The target is a flavodoxin domain-containing protein from Actinomycetota, and the binder is a nanobody; each chain is numbered sequentially from its first residue.

Target sequence: MSKFMVVYGTKSGCTRGVAQRIGECLARKGADVDVVSAQEADGLAAYDAVIVGSGIRMSQWHEPARAWVAQNAEQLQQIPVAFYTVNLTMAKEPERAPEVRAWTDPVIESSGVSPLDIGLFAGWNEPKEFSFIERTVLKALKAPQGDFRDWDAIDAWAETVSEKMGV

Starting nanobody: QVQLQESGGGLVQPGGSLRLSCAASGSIFSIAVMGWYRQDPGKGRELVALIFDDGSTLYAGSVKGRFTISRDNAKNTVYLEMSSLKPEDTAVYYCNALPKTRTSFDYAFWGQGTQVTVSS

Modelled complex:
């Protein structure tokens, strides 16, 4: 049975929860799945496929996820890989999906990893998870508070990716 | 679509000064926040300074008192006056802009960056 690593690039409960849900969907399809943070993820030798994603801040992946992909680029180029992002833009302005997808281009370009798919997920805005400066920016932007994750969309995407990866 | 063009970077001795400029062009919509970030190779971008459309400002602790951000609304241009420069200020400096309408913290426009090098 194939072994999958599902990696998330932030300490935020939002992106961790998305990674956990993807892992659950893969496990229901019969995969052996480890869900790990980018800071705690070790080598890839035991894994046949990787799904790695990040929250987004100012049109960029968080540094831990970006760094992890760069550090593991050679191995990731040898196995099936999918990327995903979690952000408020997909909650508020889903018509901007092409722009949201393009925020992953720097990760692709710098690593040379060609993902099979890129998942674009709505996230949450929980003030407790932001610094004072970040909360001040969110207030100036009138960003909505709440949990906007679409679990049906996440499940559907995980199903699609599992099929592309042969689960 | 907003384009951001930075200028004013260069080589300067410790204790010196530089003025960075960032001109915004393209789409004609209000920008809520403009700012400066800096980045060492292989690291994430670090906040330096922000200026809001009401004129209020925020600074990273490492630059407070040495750097001043300002905005010329007629030109859609933001400036970073840097003084008492230290070797640890060496970085690529990026301008960014967060548009006012229906934005989230995760959506921003970025410039191409301008190199600042502080060395003897």
């Amino acid at each position: 049975m194939s072994k999958f690593m599902v990696v998330y690039g932030t300490k935020s409960g939002c992106t961790r929860g998305v990674a956990q849900r993807i892992g659950e969907c893969l496990a229901r399809k019969g995969a052996d799945v480890d869900v790990v943070s980018a800071q705690e993820a070790d080598g890839l030798a035991a894994y046949d496929a990787v799904i790695v994603g990040s929250g987004i801040r100012m049109s960029q992946w968080h540094e831990p996820a970006r760094a992890w992909v760069a550090q593991n680029a050679e191995q990731l180029q040898q196995i099936p890989v999918a990327f995903y992002t979690v952000n408020l833009t997909m909650a508020k302005e889903p018509e901007r999906a092409p722009e949201v997808r393009a925020w992953t281009d720097p990760v692709i370009e710098s690593s040379g990893v060609s993902p099979l798919d890129i998942g674009l997920f709505a996230g949450w805005n929980e003030p407790k998870e932001f610094s004072f400066i970040e909360r001040t920016v969110l207030k100036a932007l009138k960003a909505p508070q709440g949990d906007f994750r679409d679990w049906d969309a996440i499940d559907a995407w995980a199903e699609t990716v599992s099929e592309k990866m042969g689960v | 679509q907003v384009q951001l063009q930075e200028s004013g970077g260069g080589l300067v001795q410790p204790g010196g000064s530089l003025r960075l400029s960032c001109a915004a062009s393209g789409s004609i919509f209000s920008i809520a926040v403009m700012g400066w970030y800096r980045q060492d190779p292989g690291k994430g971008r670090e906040l330096v300074a922000l200026i809001f459309d009401d004129g209020s400002t925020l600074y990273a602790g490492s630059v407070k008192g040495r750097f001043t951000i300002s905005r010329d609304n007629a030109k859609n241009t933001v400036y970073l006056e840097m003084s008492s420069l230290k070797p640890e200020d060496t970085a690529v400096y990026y301008c960014n802009a967060l548009p006012k309408t229906r934005t989230s913290f995760d959506y921003a426009f970025w410039g191409q960056g301008t190199q600042v090098t502080v060395s003897s």

Everything said here about structure and binding is inferred by computation, not observed in an experiment.

### L50T

What happens when a greasy side chain at the edge of the contact becomes a small polar one? L50 sits in the nanobody's second CDR loop, where it only grazes the target's I133 and V137. The change is L50T.

The variant is predicted to leave binding about where it was, so the working design keeps L50. T50 rests against V137. Nearby, the binder's Y37 gains a hydrogen bond to the target's E134, while F52 loses its contact with T136. Small gains and losses probably offset each other.

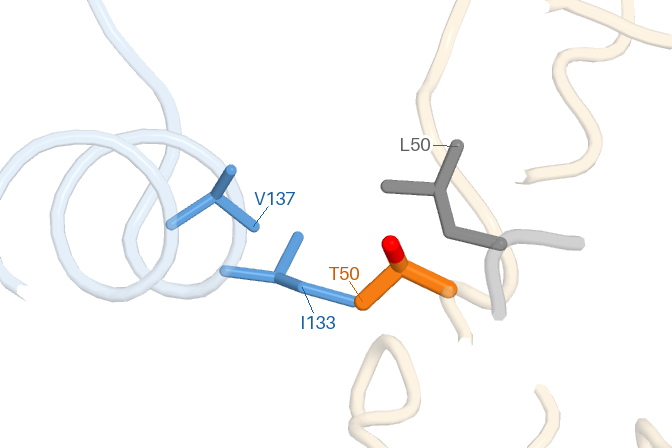
Close-up of L50T beside the target's I133 and V137, with the old side chain gray, the new one orange and the target's residues blue. These views use one predicted model apiece and draw its polar contacts as dashes; the description keeps to bonds found in a majority of the models.

### Y107R

Can a long, positively charged chain stand in for an aromatic one? Y107, in the third CDR loop, hydrogen-bonds to the target's R96 and E99 and lies against both of them and W103. The change is Y107R.

This variant is predicted to impair binding severely, and Y107 stays. The model finds no reliable placement for it, so there are no new contacts to read. One likely factor is the loss of the aromatic ring that met W103.

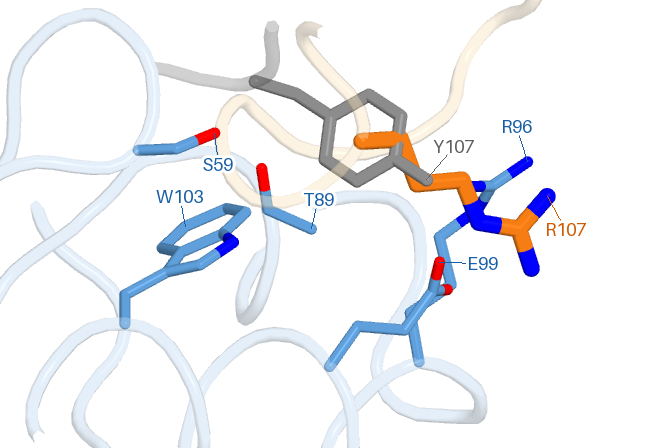
Y107R laid onto the earlier design's pose, near the target's S59, T89, R96, E99 and W103.

### A32V

Does a little extra bulk help where a side chain falls just short of the target? A32, in the first CDR loop, makes only marginal contact with the target's L141. The change is A32V.

The variant is predicted to improve binding, and V32 enters the working design. The new side chain reaches the target's A140, although Y107 no longer hydrogen-bonds to E99. The likely gain is a larger nonpolar surface set against a nonpolar patch.

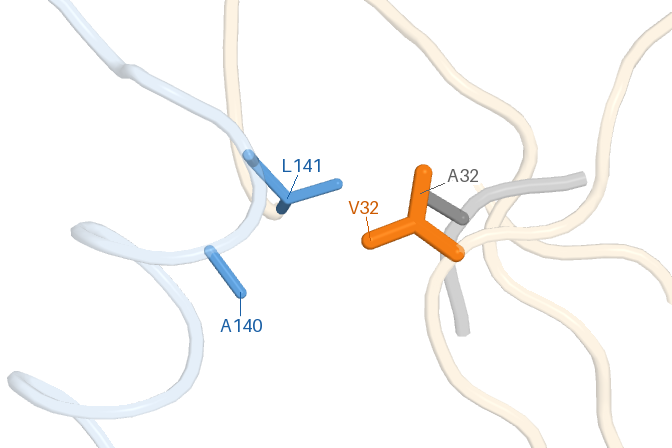
Close-up of A32V beside the target's A140 and L141.

### V33F

If a bit more bulk is possible at position 32, what about a full aromatic ring next door? V33 lightly brushes the target's A140. The change is V33F.

The prediction is that this variant diminishes binding, so V33 remains. F33 does find nonpolar partners in the target's M58 and V137. Yet V32 and F52 both lose their contacts with A140, which suggests that the large ring displaces neighbors that were already well placed.

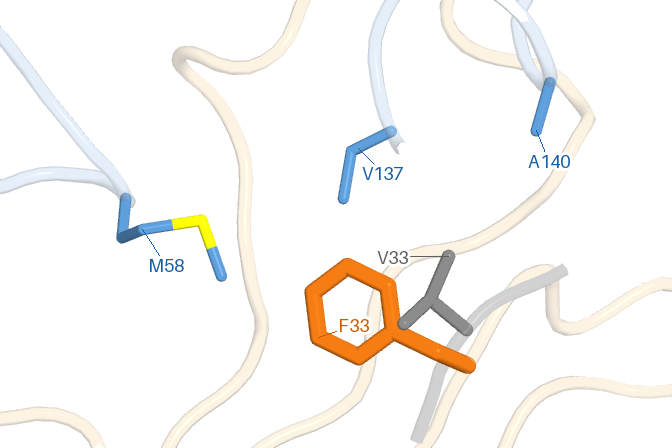
Close-up of V33F beside the target's M58, V137 and A140.

### F52L

How much does an aromatic ring matter on a greasy stretch of helix? F52, in the second CDR loop, packs against the target's T136, V137 and A140. The change is F52L.

This variant, too, is predicted to impair binding, and F52 stays in the working design. L52 keeps only A140. Elsewhere, V32 now meets L141 and Y107 regains its hydrogen bond to E99, but these gains do not seem to make up for the nonpolar surface lost with the ring.

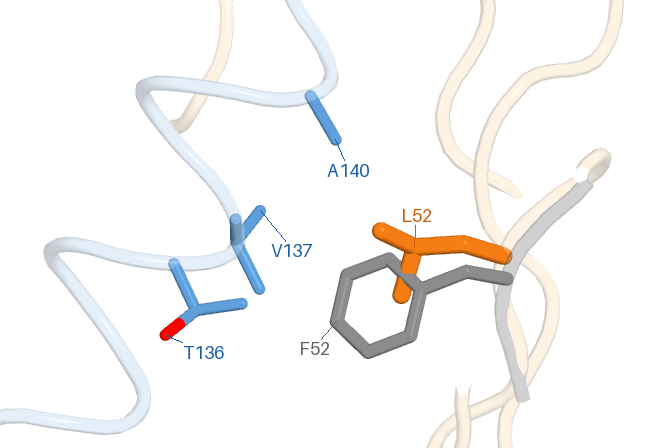
Close-up of F52L beside the target's T136, V137 and A140.

### D106V

What if a charged residue gives way to a nonpolar one of modest size? D106, in the third CDR loop, is richly connected. Its side chain hydrogen-bonds to T89 and to the backbone of L88 and T89, its own backbone pairs with that of M58 and S59, and it also touches N87 and W103. The change is D106V.

The variant is predicted to diminish binding drastically, so D106 is kept. No trustworthy pose emerges. Valine's side chain cannot form hydrogen bonds, which probably leaves the polar groups around L88 and T89 without their partner.

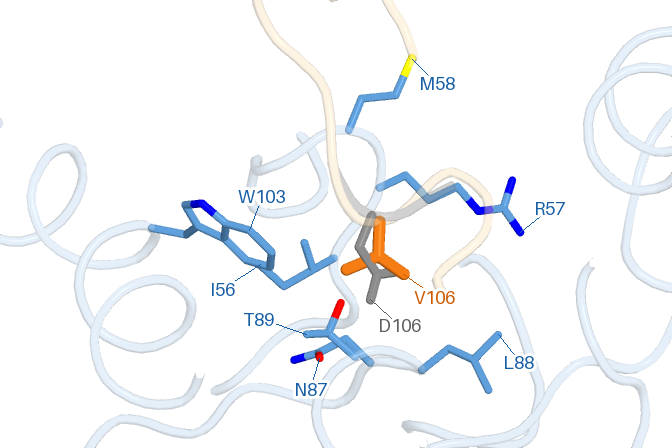
Close-up of D106V near the target's I56, R57, M58, N87, L88, T89 and W103.

### T103P

Is a polar loop residue worth keeping when it makes one modest contact? T103 rests against the target's E93. The change is T103P, which puts a rigid residue into the third CDR loop.

The variant is predicted to boost binding, and P103 joins V32 in the working design. The contacts do not explain why: P103 gives up E93 and only skims L88, L141, K142, A143 and P144. Proline's rigidity might help the loop hold its shape, but nothing here tests that.

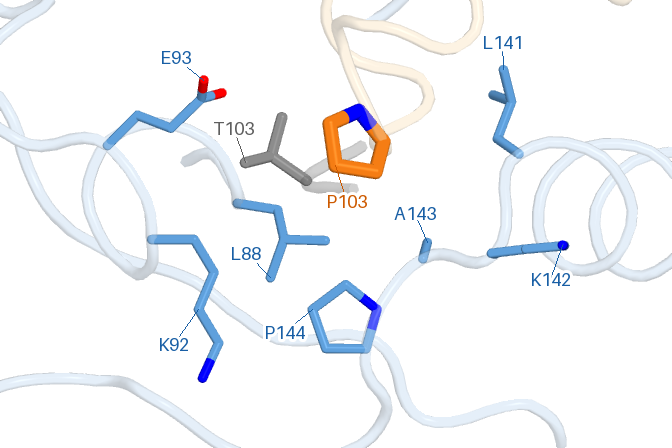
Close-up of T103P near the target's L88, K92, E93, L141, K142, A143 and P144.

### D106M

Could a longer, more flexible nonpolar chain do better at position 106 than valine? D106 still makes its side-chain hydrogen bonds to T89 and to the backbone of L88 and T89, along with its backbone pairing to M58 and S59. The change is D106M.

Binding is again predicted to be greatly impaired, and D106 stays. The model offers no dependable pose. Methionine adds length but no charge, and its nonpolar chain is a poor replacement for aspartate's hydrogen bonds.

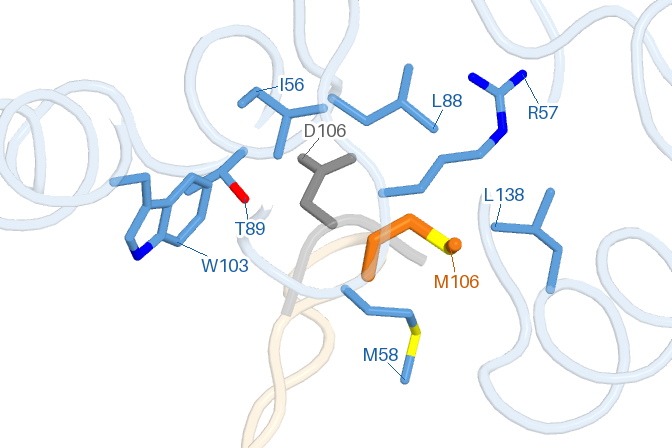
Close-up of D106M near the target's I56, R57, M58, L88, T89, W103 and L138.

### Y107S

Would a small hydroxyl-bearing residue be enough at position 107? In the working design, Y107 now packs against the target's W103. The change is Y107S, which keeps a hydroxyl but removes the ring.

The variant is predicted to impair binding by a wide margin, so the tyrosine remains. S107 hydrogen-bonds to R96 and still touches W103, and V32 picks up L141. Even so, the small side chain probably covers far less of W103 than an aromatic ring does.

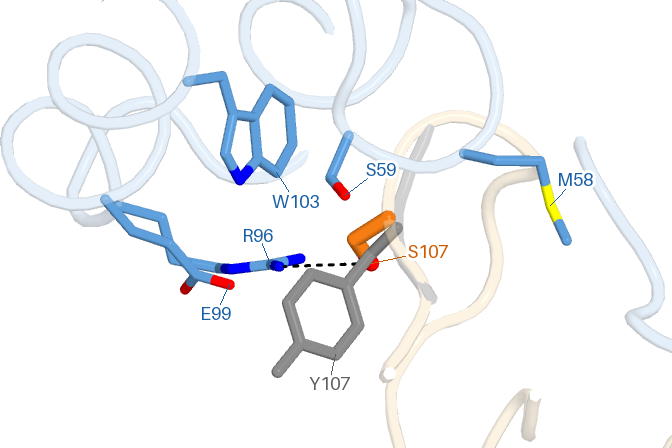
Close-up of Y107S near the target's M58, S59, R96, E99 and W103.

### Y107D

The target's R96 is positively charged, so might a negative residue at position 107 pay off? Y107 packs against W103 as before. The change is Y107D.

The variant is predicted to diminish binding heavily, and Y107 is retained. The expected salt bridge to R96 does form in the model, and contact with W103 survives. Still, L98 loses L141 and S104 trades its packing on L88 for a hydrogen bond to T89. The new charge pairing apparently cannot repay the loss of the aromatic ring.

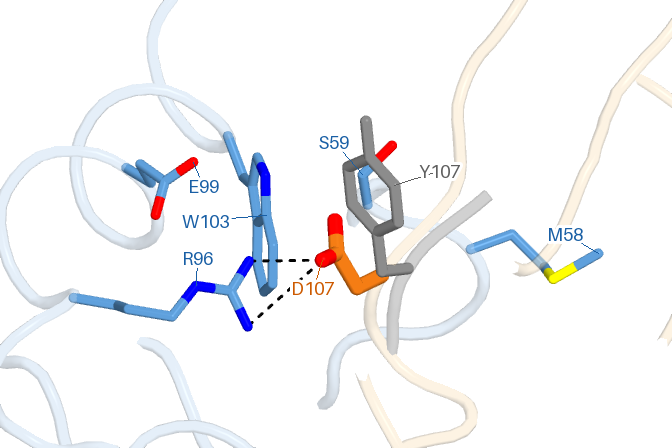
Close-up of Y107D near the target's M58, S59, R96, E99 and W103.

### F105L

Must the residue at the center of a nonpolar patch be aromatic? F105, in the third CDR loop, packs against the target's R57, M58, E134, V137 and L138, and its backbone hydrogen-bonds to that of M58. The change is F105L.

The variant is predicted to improve binding, and L105 becomes part of the working design. It keeps the backbone bond and most of the packing, giving up M58's side of the patch but gaining F130. V32 and P103 now both pack on L141. A smaller nonpolar side chain seems to suit this patch, perhaps by giving its neighbors room.

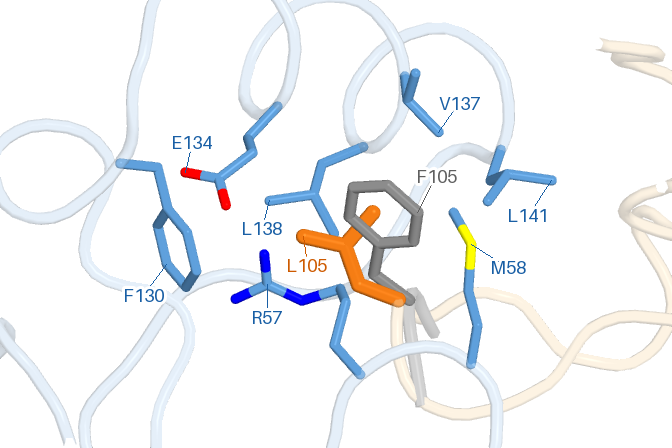
Close-up of F105L near the target's R57, M58, F130, E134, V137, L138 and L141.

### R102T

Can a short polar residue replace a long charged one next to acidic partners? R102, in the third CDR loop, forms salt bridges with the target's E93 and E99, despite having the like-charged R96 close by. The change is R102T.

Binding is predicted to suffer badly, so R102 stays. T102 hydrogen-bonds to E93 and R96, but L98 loses L141. The likely cost is the positive charge, because threonine cannot form a salt bridge with either glutamate.

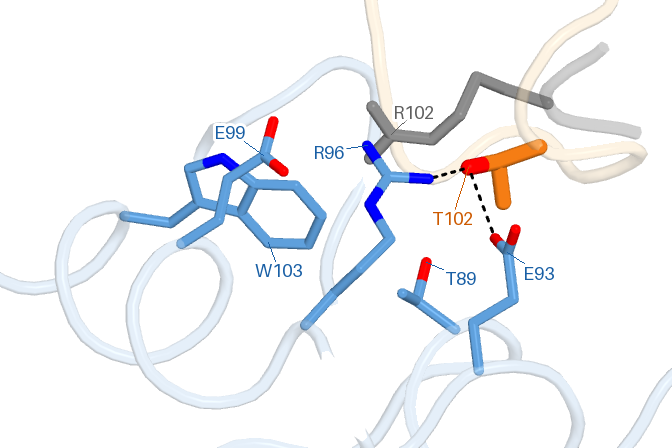
Close-up of R102T near the target's T89, E93, R96, E99 and W103.

### L98I

Do two side chains of the same size and greasiness behave alike? L98, in the third CDR loop, packs on the target's M58 and L141. The change is L98I, which only moves the branch point.

The variant is predicted to impair binding, and L98 holds its place. I98 keeps L141 but loses M58. With size and polarity matched, the side chain's shape is the probable difference.

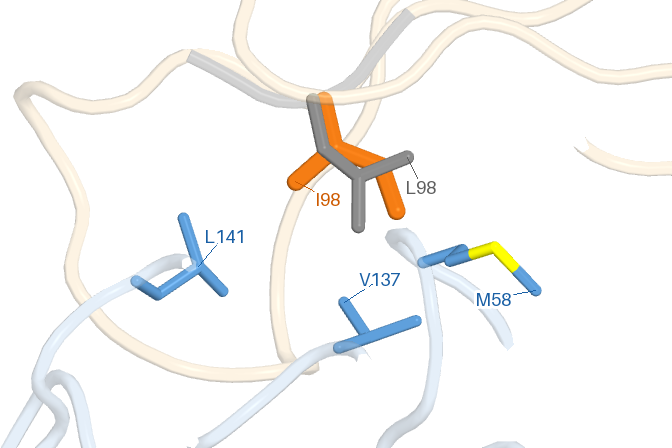
Close-up of L98I beside the target's M58, V137 and L141.

### L58H

What does a polar ring do where leucine meets a helix? L58, in the second CDR loop, packs against the target's I133 and T136. The change is L58H.

The variant is predicted to bind about as well as the working design, which therefore keeps L58. H58 holds on to I133 but lets go of T136. L50 and F52 pick up I133 as L47 loses it, so the neighbors may be making up the difference.

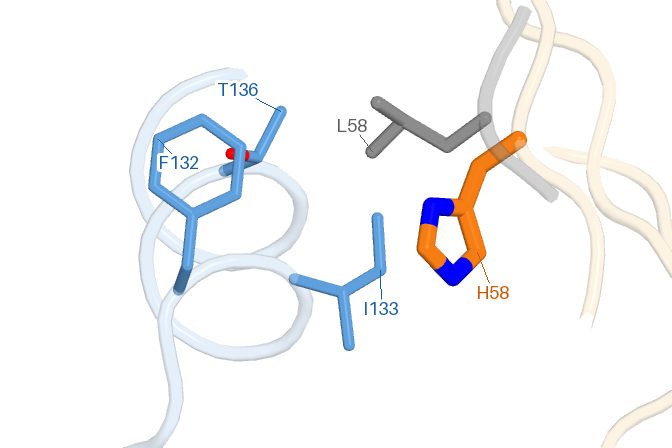
Close-up of L58H beside the target's F132, I133 and T136.

### R102Y

If threonine is too short at position 102, might a large aromatic residue do the job? R102 still bridges E93 and E99 and lies along R96. The change is R102Y.

The variant is predicted to impair binding greatly, and the arginine stays. Y102 packs on R96 but touches neither glutamate. As with threonine, the missing positive charge is the likely reason.

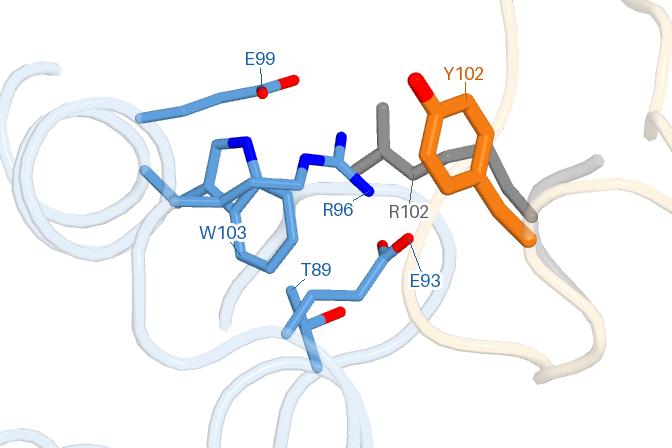
Close-up of R102Y near the target's T89, E93, R96, E99 and W103.

### F52L, revisited

Does a change give the same answer once its surroundings differ? F52 still packs on T136, V137 and A140, but the working design now also carries P103 and L105. The change is F52L once more.

This time the variant is predicted to bind about equally well, and F52 stays. L52 merely grazes T136, so the contacts do not explain why the loss costs so little. The penalty seen earlier evidently depends on the surrounding sequence.

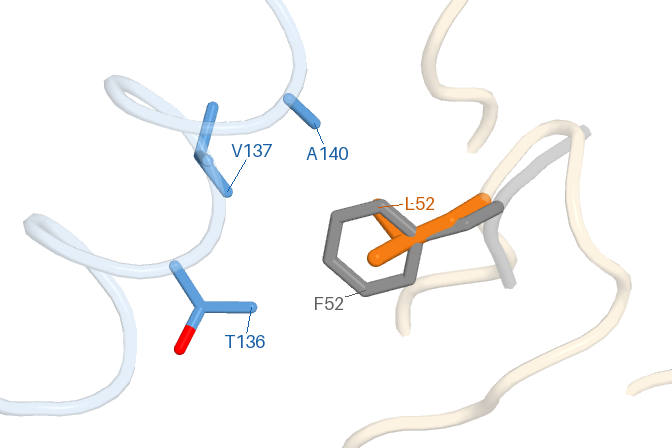
Close-up of F52L in the later design, beside the target's T136, V137 and A140.

### V32L

If valine suits position 32, does a slightly larger leucine suit it too? V32 packs on the target's A140 and L141. The change is V32L.

The variant is predicted to diminish binding sharply, so V32 remains. L32 touches the same two residues, but F52 loses T136, L98 loses L141 and R102 loses its salt bridge with E93. The extra bulk probably disturbs the fit around it.

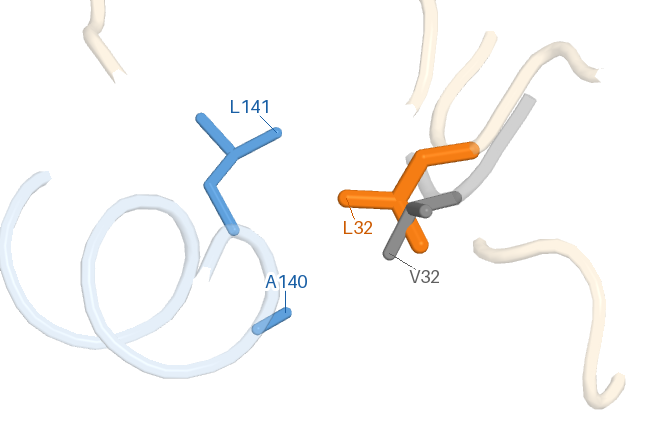
Close-up of V32L beside the target's A140 and L141.

### D106G

What is left if position 106 keeps its backbone but has no side chain? D106 still combines backbone pairing to M58 and S59 with side-chain hydrogen bonds to T89 and to the backbone of L88 and T89. The change is D106G.

Binding is predicted to be severely impaired, and D106 stays. No reliable pose is found. Glycine, like valine and methionine, cannot supply the side-chain hydrogen bonds, which is the simplest reading of all three results.

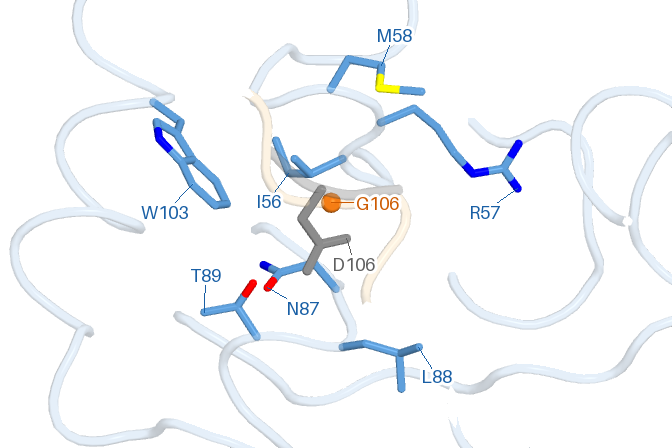
Close-up of D106G near the target's I56, R57, M58, N87, L88, T89 and W103.

### What this target wants from a binder

The best design overall is the working design as it now stands, carrying A32V, T103P and F105L. It is predicted to bind far better than the starting nanobody.

Final nanobody: QVQLQESGGGLVQPGGSLRLSCAASGSIFSIVVMGWYRQDPGKGRELVALIFDDGSTLYAGSVKGRFTISRDNAKNTVYLEMSSLKPEDTAVYYCNALPKTRPSLDYAFWGQGTQVTVSS

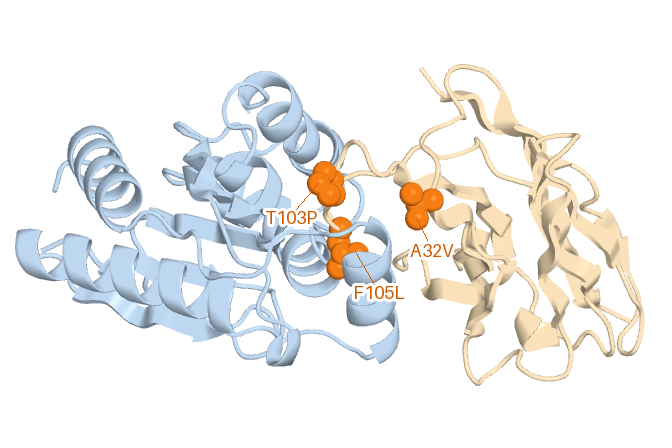
The whole final complex, with the target pale blue, the binder pale orange and the side chains that differ from the start shown as orange spheres.

The predictions favor a binder whose third CDR loop carries most of the interface. Position 106 needs aspartate, whose side chain hydrogen-bonds around L88 and T89; every nonpolar replacement tried is predicted to fail badly. Position 107 needs an aromatic residue against W103, and neither charge nor a small hydroxyl makes up for losing it. Position 102 needs a positive charge to face E93 and E99.

Around these polar anchors, the target's nonpolar surface calls for side chains of the right size. Leucine is favored at 105, and leucine over isoleucine at 98. Valine is favored at 32, where alanine and leucine both do worse. Proline is favored at 103, for reasons the contacts leave open.

The second CDR loop is more forgiving. Positions 50 and 58 each tolerate the one polar change tried, and the verdict on leucine at 52 shifts with its surroundings.

What should be avoided is bulk that crowds the patch around A140 and L141, as with phenylalanine at 33 or leucine at 32, and any trade of the key charged or aromatic residues for a single new contact.